Student: The target is the probable endolytic peptidoglycan transglycosylase RlpA from Sphingobacteriaceae: MKYFLLLSFCLVFTQVKAQRSGPSNDPDNIEKTVLATYYHRKFEGRRTSSGVKYRAKQLTAAHRTLPMGTLITVTNPDNGKSVIVKVNDRGPFSKKLAIDLSESAAKQIGIYHKGIASVNLNYTLE

The starting antibody Fv, with heavy chain (HC) and light chain (LC) each numbered sequentially, is: VH: EVQLVESGGGLVQPGGSLRLSCAASGFTFSYGLIHWVRQAPGKGLEWVAGIITDRGSTYYADSVKGRFTISADTSKNTAYLQMNSLRAEDTAVYYCAREIIFGRIYEFYWGQGTLVTVSS VL: DIQMTQSPSSLSASVGDRVTITCRASQDIKDDLAWYQQKPGKAPKLLISWANSLESGVPSRFSGSGSGTDFTLTISSLQPEDFATYYCQQYDDFSVTFGQGTKVEIK

The two are predicted to dock like this:
């Protein structure tokens, strides 16, 4: 039945994300320590590379190469706080920075008062 | 290292046109903002125009709106200011500047400027 | 555009003097304010960002304060190399506008 297959796909996707929220030895699970920053408030309402507008209150990120819609668990190793962000934009295009967080994501993991912070990224390549 | 080099300044008659270039080295125009800021002889700094380089959104001071056009060519790592219908009050040194703003980081890199003189 | 108004337009001071320059924004710009120093024939130099954050290599005699609409640059003990023109700049909007400048001259 069509809706059963759709529900199974959604459950599999949700189950994969839940299983990958912690440490994993799965080769499809990627875990990296990178430098992160976040958008300045004046970018509110600006169109992102995915075509949707940047919203400071949504949990989103810019990444150079990950597919749009990729979910990334971002963890601040200094305080252990995590947030899940959805890739909706390209960038940052600095050699040293790997991810730009939305303002709300930066606040949730306690890096809002910093310019640049080291964070752990965890995501699945599908 | 970041460098910005302006070119294209010179003497032009009122009503004339001129195109300024801002060539970047040590970085790519793929992010951040590029601005033109001018300074008339013996006067203060006046913001003229800006562009968000990865999206092409542009902004202009009222004094130049409709006469000046800012653009960027990321493949050439160069920004431009097309100046039309020039007036004597447009006489100034024109600086190209790069704005970097994210998190709690603010950077504003200046070129050395190029002189535009609008005179009969 | 956000209008930035500096005061005074010029001042005369001696080496060792405390100098205070003010800047007022036409609307709330939070702490999105920079201070620049410019010497004749040179491009401006960024001194302070975020209203009160000193740039690397800027002497500690420079300080900034304020938020919202009213901001102050202070030089606690003026040195010979500090005779210059100073500008505030807001970056709360994409139109990054400047104050008209304050010329600090030797008395």
């Amino acid at each position: 039945m069509k809706y059963f297959l759709l529900l199974s796909f959604c459950l599999v996707f949700t189950q994969v994300k839940a299983q990958r929220s912690g440490p994993s030895n799965d080769p499809d699970n990627i875990e990296k320590t990178v430098l992160a920053t976040y958008y300045h408030r004046k970018f509110e309402g600006r169109r992102t590379s995915s075509g949707v507008k940047y919203r400071a209150k949504q949990l989103t990120a810019a990444h150079r190469t990950l597919p749009m819609g990729t979910l990334i668990t971002v963890t601040n190793p200094d305080n252990g706080k995590s947030v899940i962000v959805k890739v909706n934009d390209r960038g940052p295009f600095s050699k040293k920075l790997a991810i730009d967080l939305s303002e709300s994501a930066a606040k949730q993991i306690g890096i809002y008062h910093k310019g640049i912070a080291s964070v752990n990224l965890n995501y699945t390549l599908e | 290292e970041v460098q910005l080099v302006e070119s294209g300044g010179g003497l032009v008659q009122p009503g004339g046109s001129l195109r300024l270039s801002c060539a970047a080295s040590g970085f790519t125009f793929s992010y951040g903002l590029i601005h033109w800021v001018r300074q008339a002889p013996g006067k203060g700094l006046e913001w003229v125009a800006g562009i968000i380089t990865d999206r092409g959104s542009t902004y202009y001071a009222d004094s130049v709106k409709g006469r000046f056009t800012i653009s960027a060519d990321t493949s050439k790592n160069t920004a431009y200011l097309q100046m039309n219908s020039l007036r004597a009050e447009d006489t100034a040194v024109y600086y190209c500047a790069r704005e970097i703003i994210f998190g709690r980081i603010y950077e504003f890199y200046w070129g050395q400027g190029t002189l535009v003189t609008v005179s009969s | 555009d956000i209008q930035m108004t500096q005061s005074p337009s010029s001042l005369s001071a001696s080496v060792g003097d405390r100098v205070t320059i003010t800047c007022r924004a036409s609307q709330d710009i939070k702490d999105d304010l920079a201070w620049y120093q410019q010497k004749p024939g040179k491009a401006p130099k960024l001194l302070i960002s975020w209203a009160n954050s000193l740039e690397s290599g800027v002497p500690s005699r420079f300080s900034g304060s304020g938020s919202g609409t009213d901001f102050t640059l202070t030089i606690s003990s003026l040195q010979p190399e500090d005779f210059a023109t100073y500008y505030c700049q807001q970056y709360d909007d994409f139109s990054v506008t400047f104050g008209q400048g304050t010329k600090v001259e030797i008395k």

Tutor: Every structure and every effect on binding here is a computed prediction, not a measurement.

Student: After R to G at HC position 55 and I to N at HC position 101, does the binder bind more or less avidly?

Tutor: Much less avidly, the prediction says. In the starting design, our reference, HC R55 forms a salt bridge with target D89 and hydrogen bonds to the target's R47 backbone, while HC I101 rests against target H40 and K42. Glycine removes the charged arm and asparagine replaces a hydrophobic surface. The candidate has no reliable placement, and either edit could be responsible.

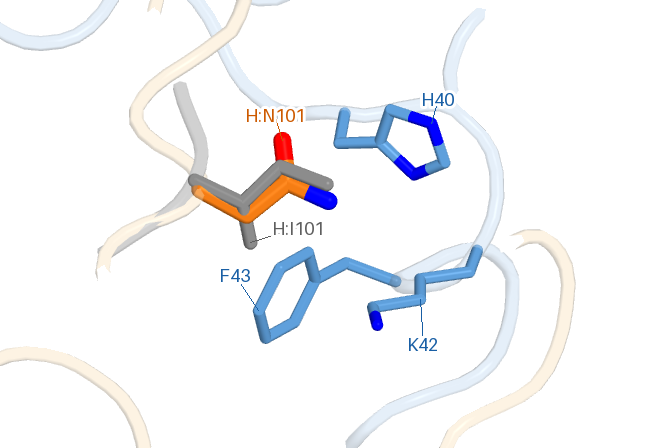
I to N at HC position 101, overlaid on the earlier pose, with the old side chain gray, the new one orange and target H40, K42 and F43 blue. Throughout, dashed lines are the polar contacts of just the one model drawn; the text counts only contacts that most of the models share.

Student: With S to Y at HC position 57, does the binder become less sticky?

Tutor: No, it is predicted to become stickier, and this becomes the reference. The serine hydrogen bonds to target R46. The tyrosine lies against R46 and reaches the target's R47 backbone with a hydrogen bond, so its length and broad ring plausibly help. Elsewhere, HC I105 gains contact with target I116, while LC D31 loses its salt bridge to target R41.

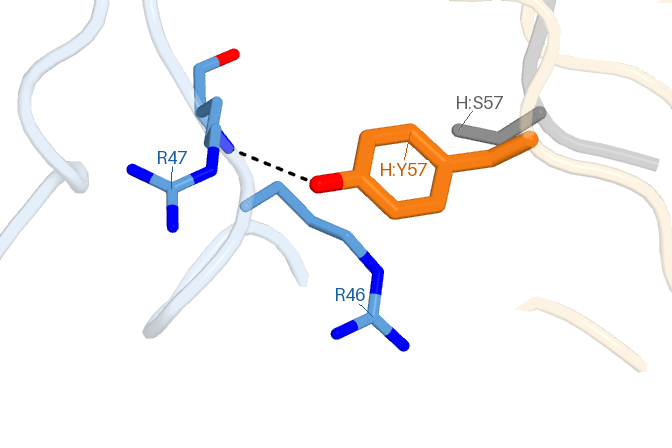
S to Y at HC position 57, beside target R46 and R47.

Student: Would a candidate with I to L at HC position 52, F to L at HC position 102 and D to Y at LC position 92 beat the reference?

Tutor: Most likely, yes, by the prediction, so all three carry forward. HC L52 meets target F43, where isoleucine has no steady contact. HC L102 touches target T37, L97 and I116, whereas phenylalanine reaches only T37. LC Y92 trades a salt bridge with target R41 for packing against it. Better hydrophobic fit may explain the gain, though no single edit can take the credit.

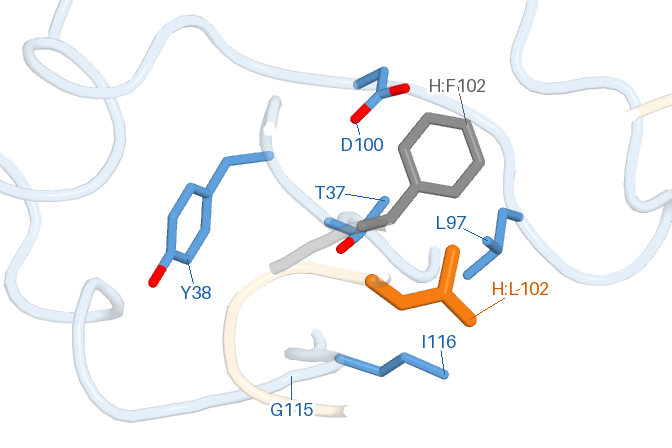
F to L at HC position 102, among target T37, L97 and I116.

Student: Should I expect Y to D at HC position 57, E to W at HC position 99 and R to M at HC position 104 to leave binding intact, or change it?

Tutor: Expect a large change for the worse, with no convincing bound arrangement. HC Y57 by now only grazes the target, but HC E99 forms a salt bridge with target K42, and HC R104 lies along target H113 and K114. Replacing the acid with bulky, neutral tryptophan is a plausible cause, though it isn't isolated.

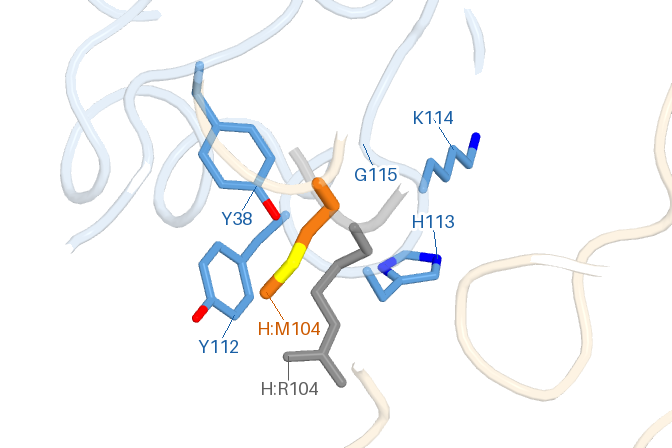
R to M at HC position 104, near target H113, K114 and G115.

Student: True or false: L to F at HC position 33, L to F at HC position 102 and D to G at LC position 32 change binding very little.

Tutor: False; predicted binding deteriorates sharply, and the binder sits differently. LC D32 hydrogen bonds to target H40 and pairs with target R41, while glycine keeps neither link. HC F102 moves from the target's T37, L97 and I116 to its Y38, H40 and G115. HC position 33, formerly just brushing target K42, now meets target L35, K96 and I116. Losing the acidic anchor may allow the shift.

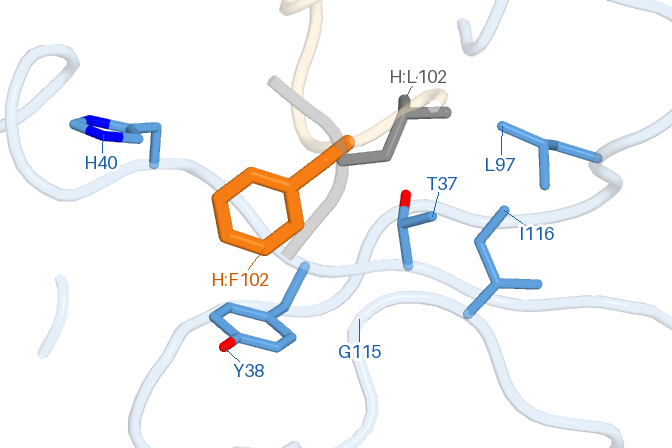
L to F at HC position 102, with target T37, Y38, H40, L97, G115 and I116.

Student: Is the version with Y to D at HC position 31 and S to T at LC position 95 a better binder?

Tutor: No, they're predicted to be on par, so the reference stays. HC Y31 leans on target F93 and S94; aspartate hydrogen bonds to their backbone and touches target P92 and F93. LC position 95 makes no lasting contact either way. The new bonds may simply offset the lost ring.

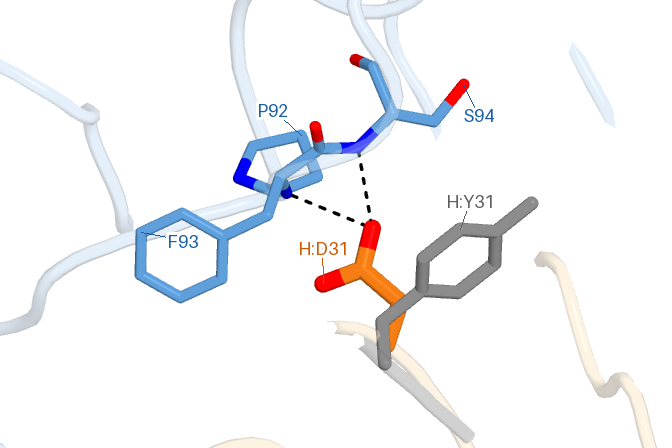
Y to D at HC position 31, beside target P92, F93 and S94.

Student: After Y to D at HC position 31 and L to I at HC position 33, is binding more or less avid?

Tutor: More avid, the prediction suggests, and both edits enter the reference. HC D31 again swaps ring packing for hydrogen bonds to the target's F93 and S94 backbone. HC T28 and S30 also settle against that loop, although HC R55 loses its salt bridge. HC I33, like the leucine, hardly reaches target K42. Since the previous candidate also has D31, isoleucine may help indirectly, perhaps by positioning the binder's loop.

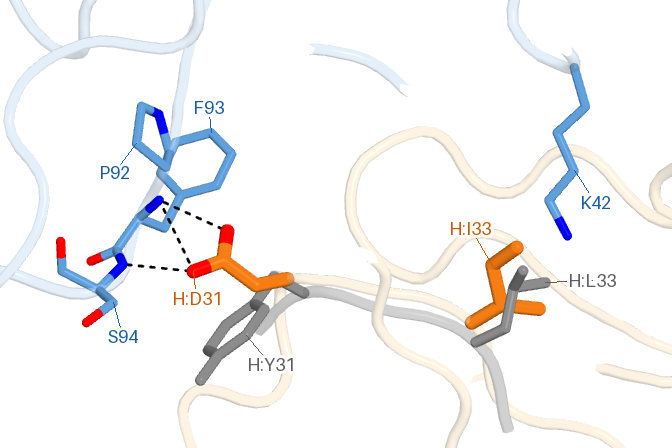
Y to D at HC position 31 and L to I at HC position 33, with target K42, F93 and S94.

Student: With D to Y at HC position 31 and I to Q at HC position 101, does the binder become less sticky?

Tutor: Yes, far less sticky in the prediction, with no dependable pose. The edits remove HC D31's hydrogen bonds to the target backbone and replace HC I101, which sits against target H40. Earlier references accommodate tyrosine at 31, so I suspect the polar glutamine more, especially as the candidate with asparagine there also fares badly.

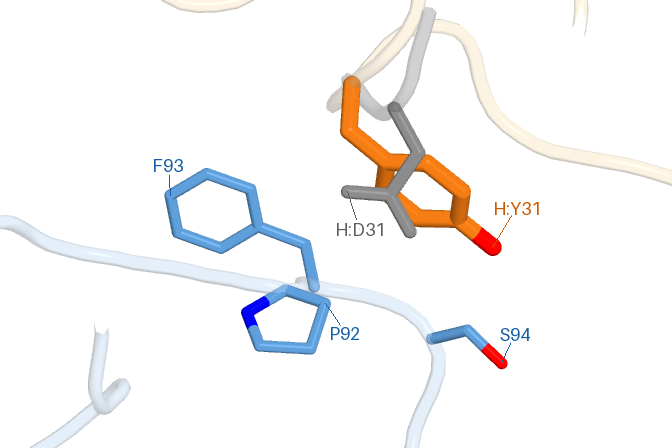
D to Y at HC position 31, overlaid on the earlier pose, near target P92, F93 and S94.

Student: Would G to A at HC position 103, Y to F at LC position 91 and F to M at LC position 94 beat the reference?

Tutor: Probably not; the candidate is predicted to fall far short. The backbone of HC G103 hydrogen bonds to target T37 and Y38. Alanine keeps only the Y38 bond and presses against target Y38 and G115, suggesting little room for a side chain. LC M94 keeps phenylalanine's contacts with target K42 and F43 but loses target R46. LC position 91 stays marginal.

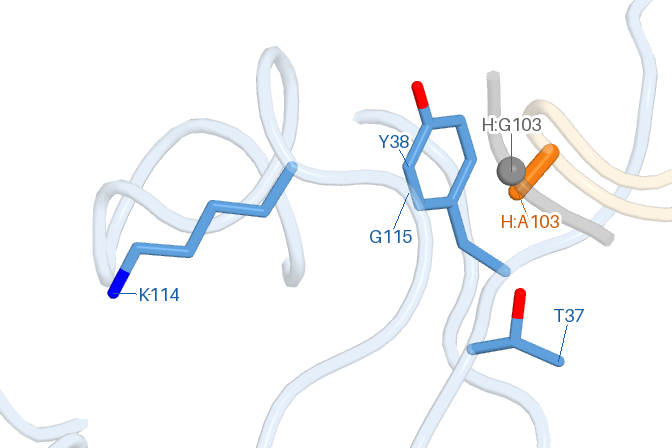
G to A at HC position 103, beside target T37, Y38 and G115.

Student: Should I expect L to G at HC position 102 and F to L at LC position 94 to leave binding intact?

Tutor: No, expect it to become much worse, with no trustworthy docking. HC L102 covers target T37 and L97, and LC F94 spans target K42, F43 and R46. Shrinking both probably strips hydrophobic surface from two patches at once.

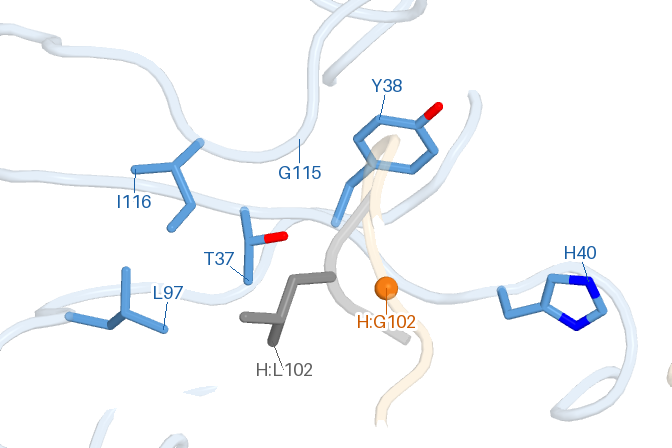
L to G at HC position 102, overlaid on the earlier pose, near target T37, L97 and I116.

Student: True or false: D to Y at HC position 31, Y to N at HC position 57 and F to L at LC position 94 change binding very little.

Tutor: False; modelled binding drops steeply. HC Y31 touches target S94 but lacks aspartate's backbone bonds, and HC T28 leaves that loop. HC N57 loses tyrosine's faint contact with target R47. LC L94 holds target K42 and F43 but, like methionine, misses target R46. These losses may add up.

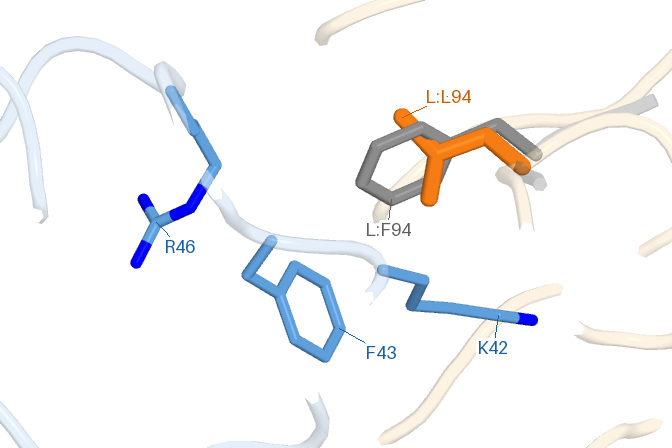
F to L at LC position 94, with target K42, F43 and R46.

Student: Is the version with I to P at HC position 33, Y to N at HC position 57 and G to S at HC position 103 a better binder?

Tutor: No, it's predicted to be far poorer, and its position on the target is uncertain. HC I33 and Y57 only skim the target, whereas HC G103 bonds closely to target T37 and Y38. Serine may crowd that spot, or proline may distort the binder's backbone.

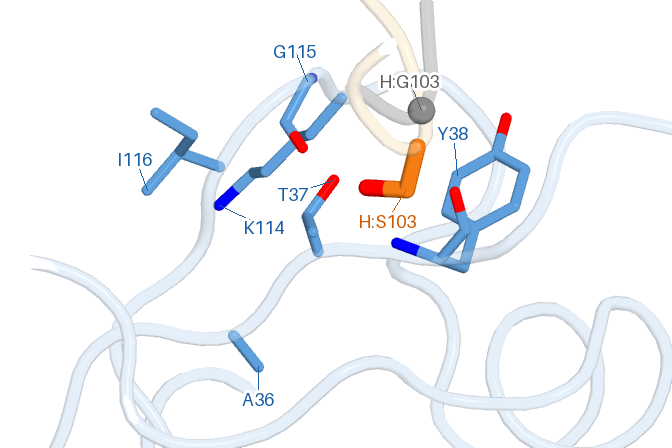
G to S at HC position 103, overlaid on the earlier pose, beside target T37, Y38 and G115.

Student: After T to S at HC position 28, L to F at HC position 52 and R to N at HC position 104, is binding more or less avid?

Tutor: Much less avid, as modelled. HC S28 loses threonine's contacts with target F93 and S94, while HC F52 still meets target F43. HC N104 stays against target K114 and adds hydrogen bonds to target Y38, H113 and G115, yet nearby HC L102 loses target T37 and L97. The extra bonds apparently cannot repay the lost packing.

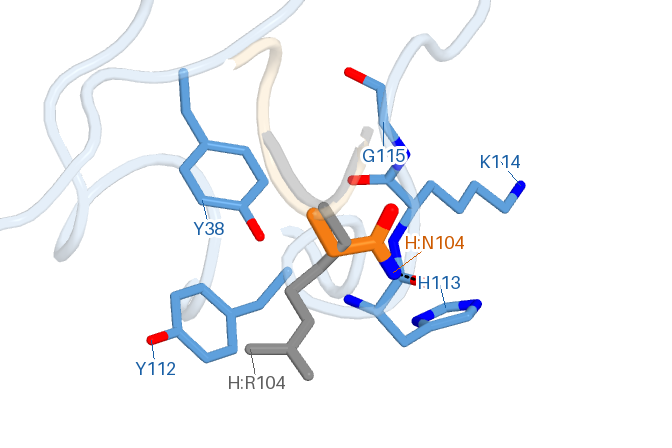
R to N at HC position 104, among target Y38, H113, K114 and G115.

Student: With only R to T at HC position 104, does the binder become less sticky?

Tutor: Yes, less sticky by the prediction. Threonine keeps the contacts with target H113 and K114, adds a hydrogen bond to the target's G115 backbone, and removes a positive charge near target R41. That sounds favorable, so the contacts don't explain the loss.

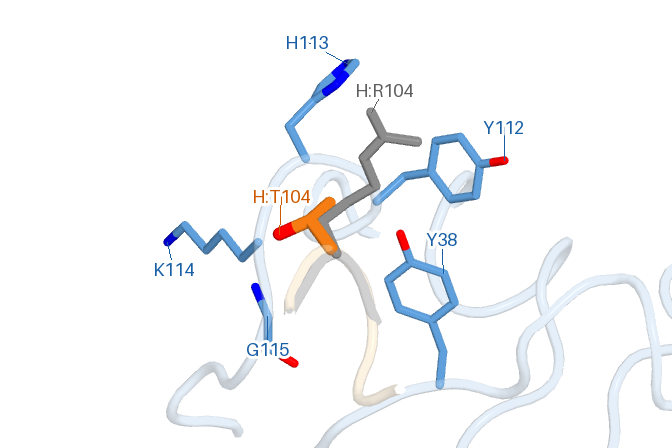
R to T at HC position 104, near target H113, K114 and G115.

Student: Would L to F at HC position 102 and Y to L at LC position 92 beat the reference?

Tutor: Probably not; it falls short in the prediction. HC F102 touches target T37 and L97 just as leucine does, and LC L92 still meets target R41. With the partners unchanged, shape may matter: a flat tyrosine ring can cover arginine better than leucine can.

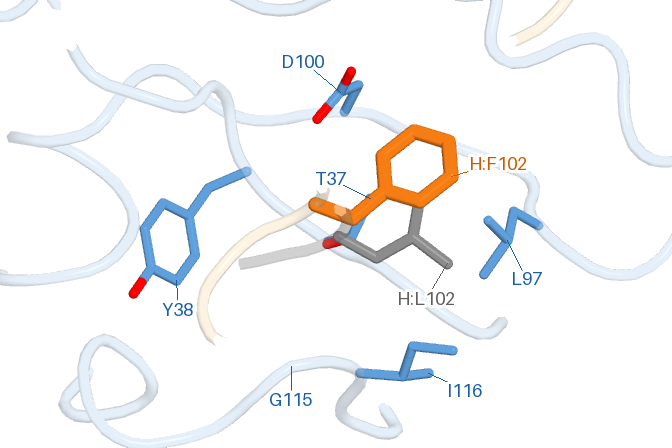
L to F at HC position 102, with target T37, L97 and I116.

Student: Should I expect L to Y at HC position 52 to leave binding intact, or change it?

Tutor: Expect a change for the worse. Both side chains touch target F43. Hydrogen bonds appear elsewhere, to target S49 and K42, while HC T28 loses target S94. The bigger ring may nudge the binder, but the contacts give no clear cause.

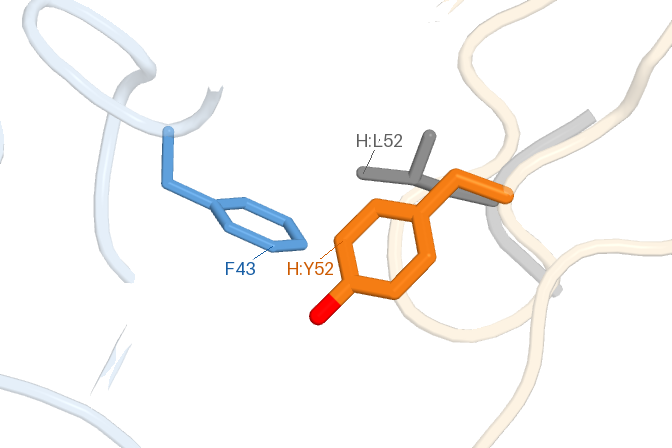
L to Y at HC position 52, beside target F43.

Student: Which design is best overall?

Tutor: The reference carrying HC D31, I33, L52, Y57 and L102 with LC Y92. It has a confidently modelled interface and is predicted to bind far better than the start: VH: EVQLVESGGGLVQPGGSLRLSCAASGFTFSDGIIHWVRQAPGKGLEWVAGILTDRGYTYYADSVKGRFTISADTSKNTAYLQMNSLRAEDTAVYYCAREIILGRIYEFYWGQGTLVTVSS VL: DIQMTQSPSSLSASVGDRVTITCRASQDIKDDLAWYQQKPGKAPKLLISWANSLESGVPSRFSGSGSGTDFTLTISSLQPEDFATYYCQQYYDFSVTFGQGTKVEIK

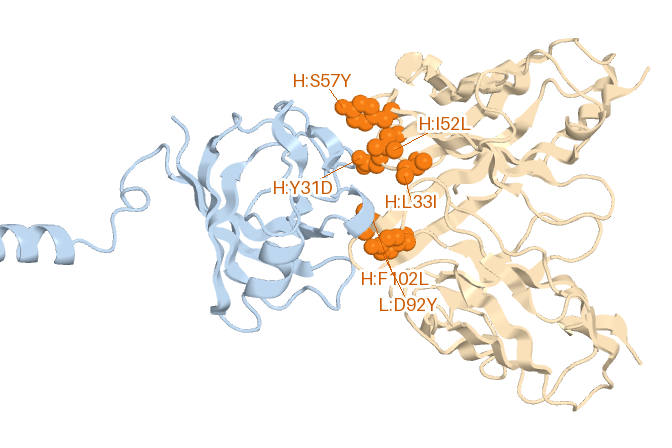
The final complex, with the target pale blue, the binder pale orange and side chains that differ from the start as orange spheres.

Student: What does this target want from a binder?

Tutor: The predictions favor acids and rings around the target's H40 to R46 stretch. HC E99 pairs with target K42, and LC D31 and D32 with target R41, while LC Y92 covers R41 and LC F94 spans target K42, F43 and R46.

They also favor aliphatic side chains at HC L52, I101 and L102, against target F43, H40 and the T37 and L97 patch respectively. Glycine at HC position 103 lets the backbone bond to target T37 and Y38, and HC T28 and D31 hold the target's F93 and S94 loop.

Single edits support tyrosine over serine at HC position 57, arginine over threonine at HC position 104 and leucine over tyrosine at HC position 52. The other preferences are less certain, resting on contacts and combined edits. With that caution, the predictions favor avoiding polar replacements for HC I101, any side chain at HC position 103, smaller residues at LC position 94 and removal of the acids at HC position 99 and LC position 32.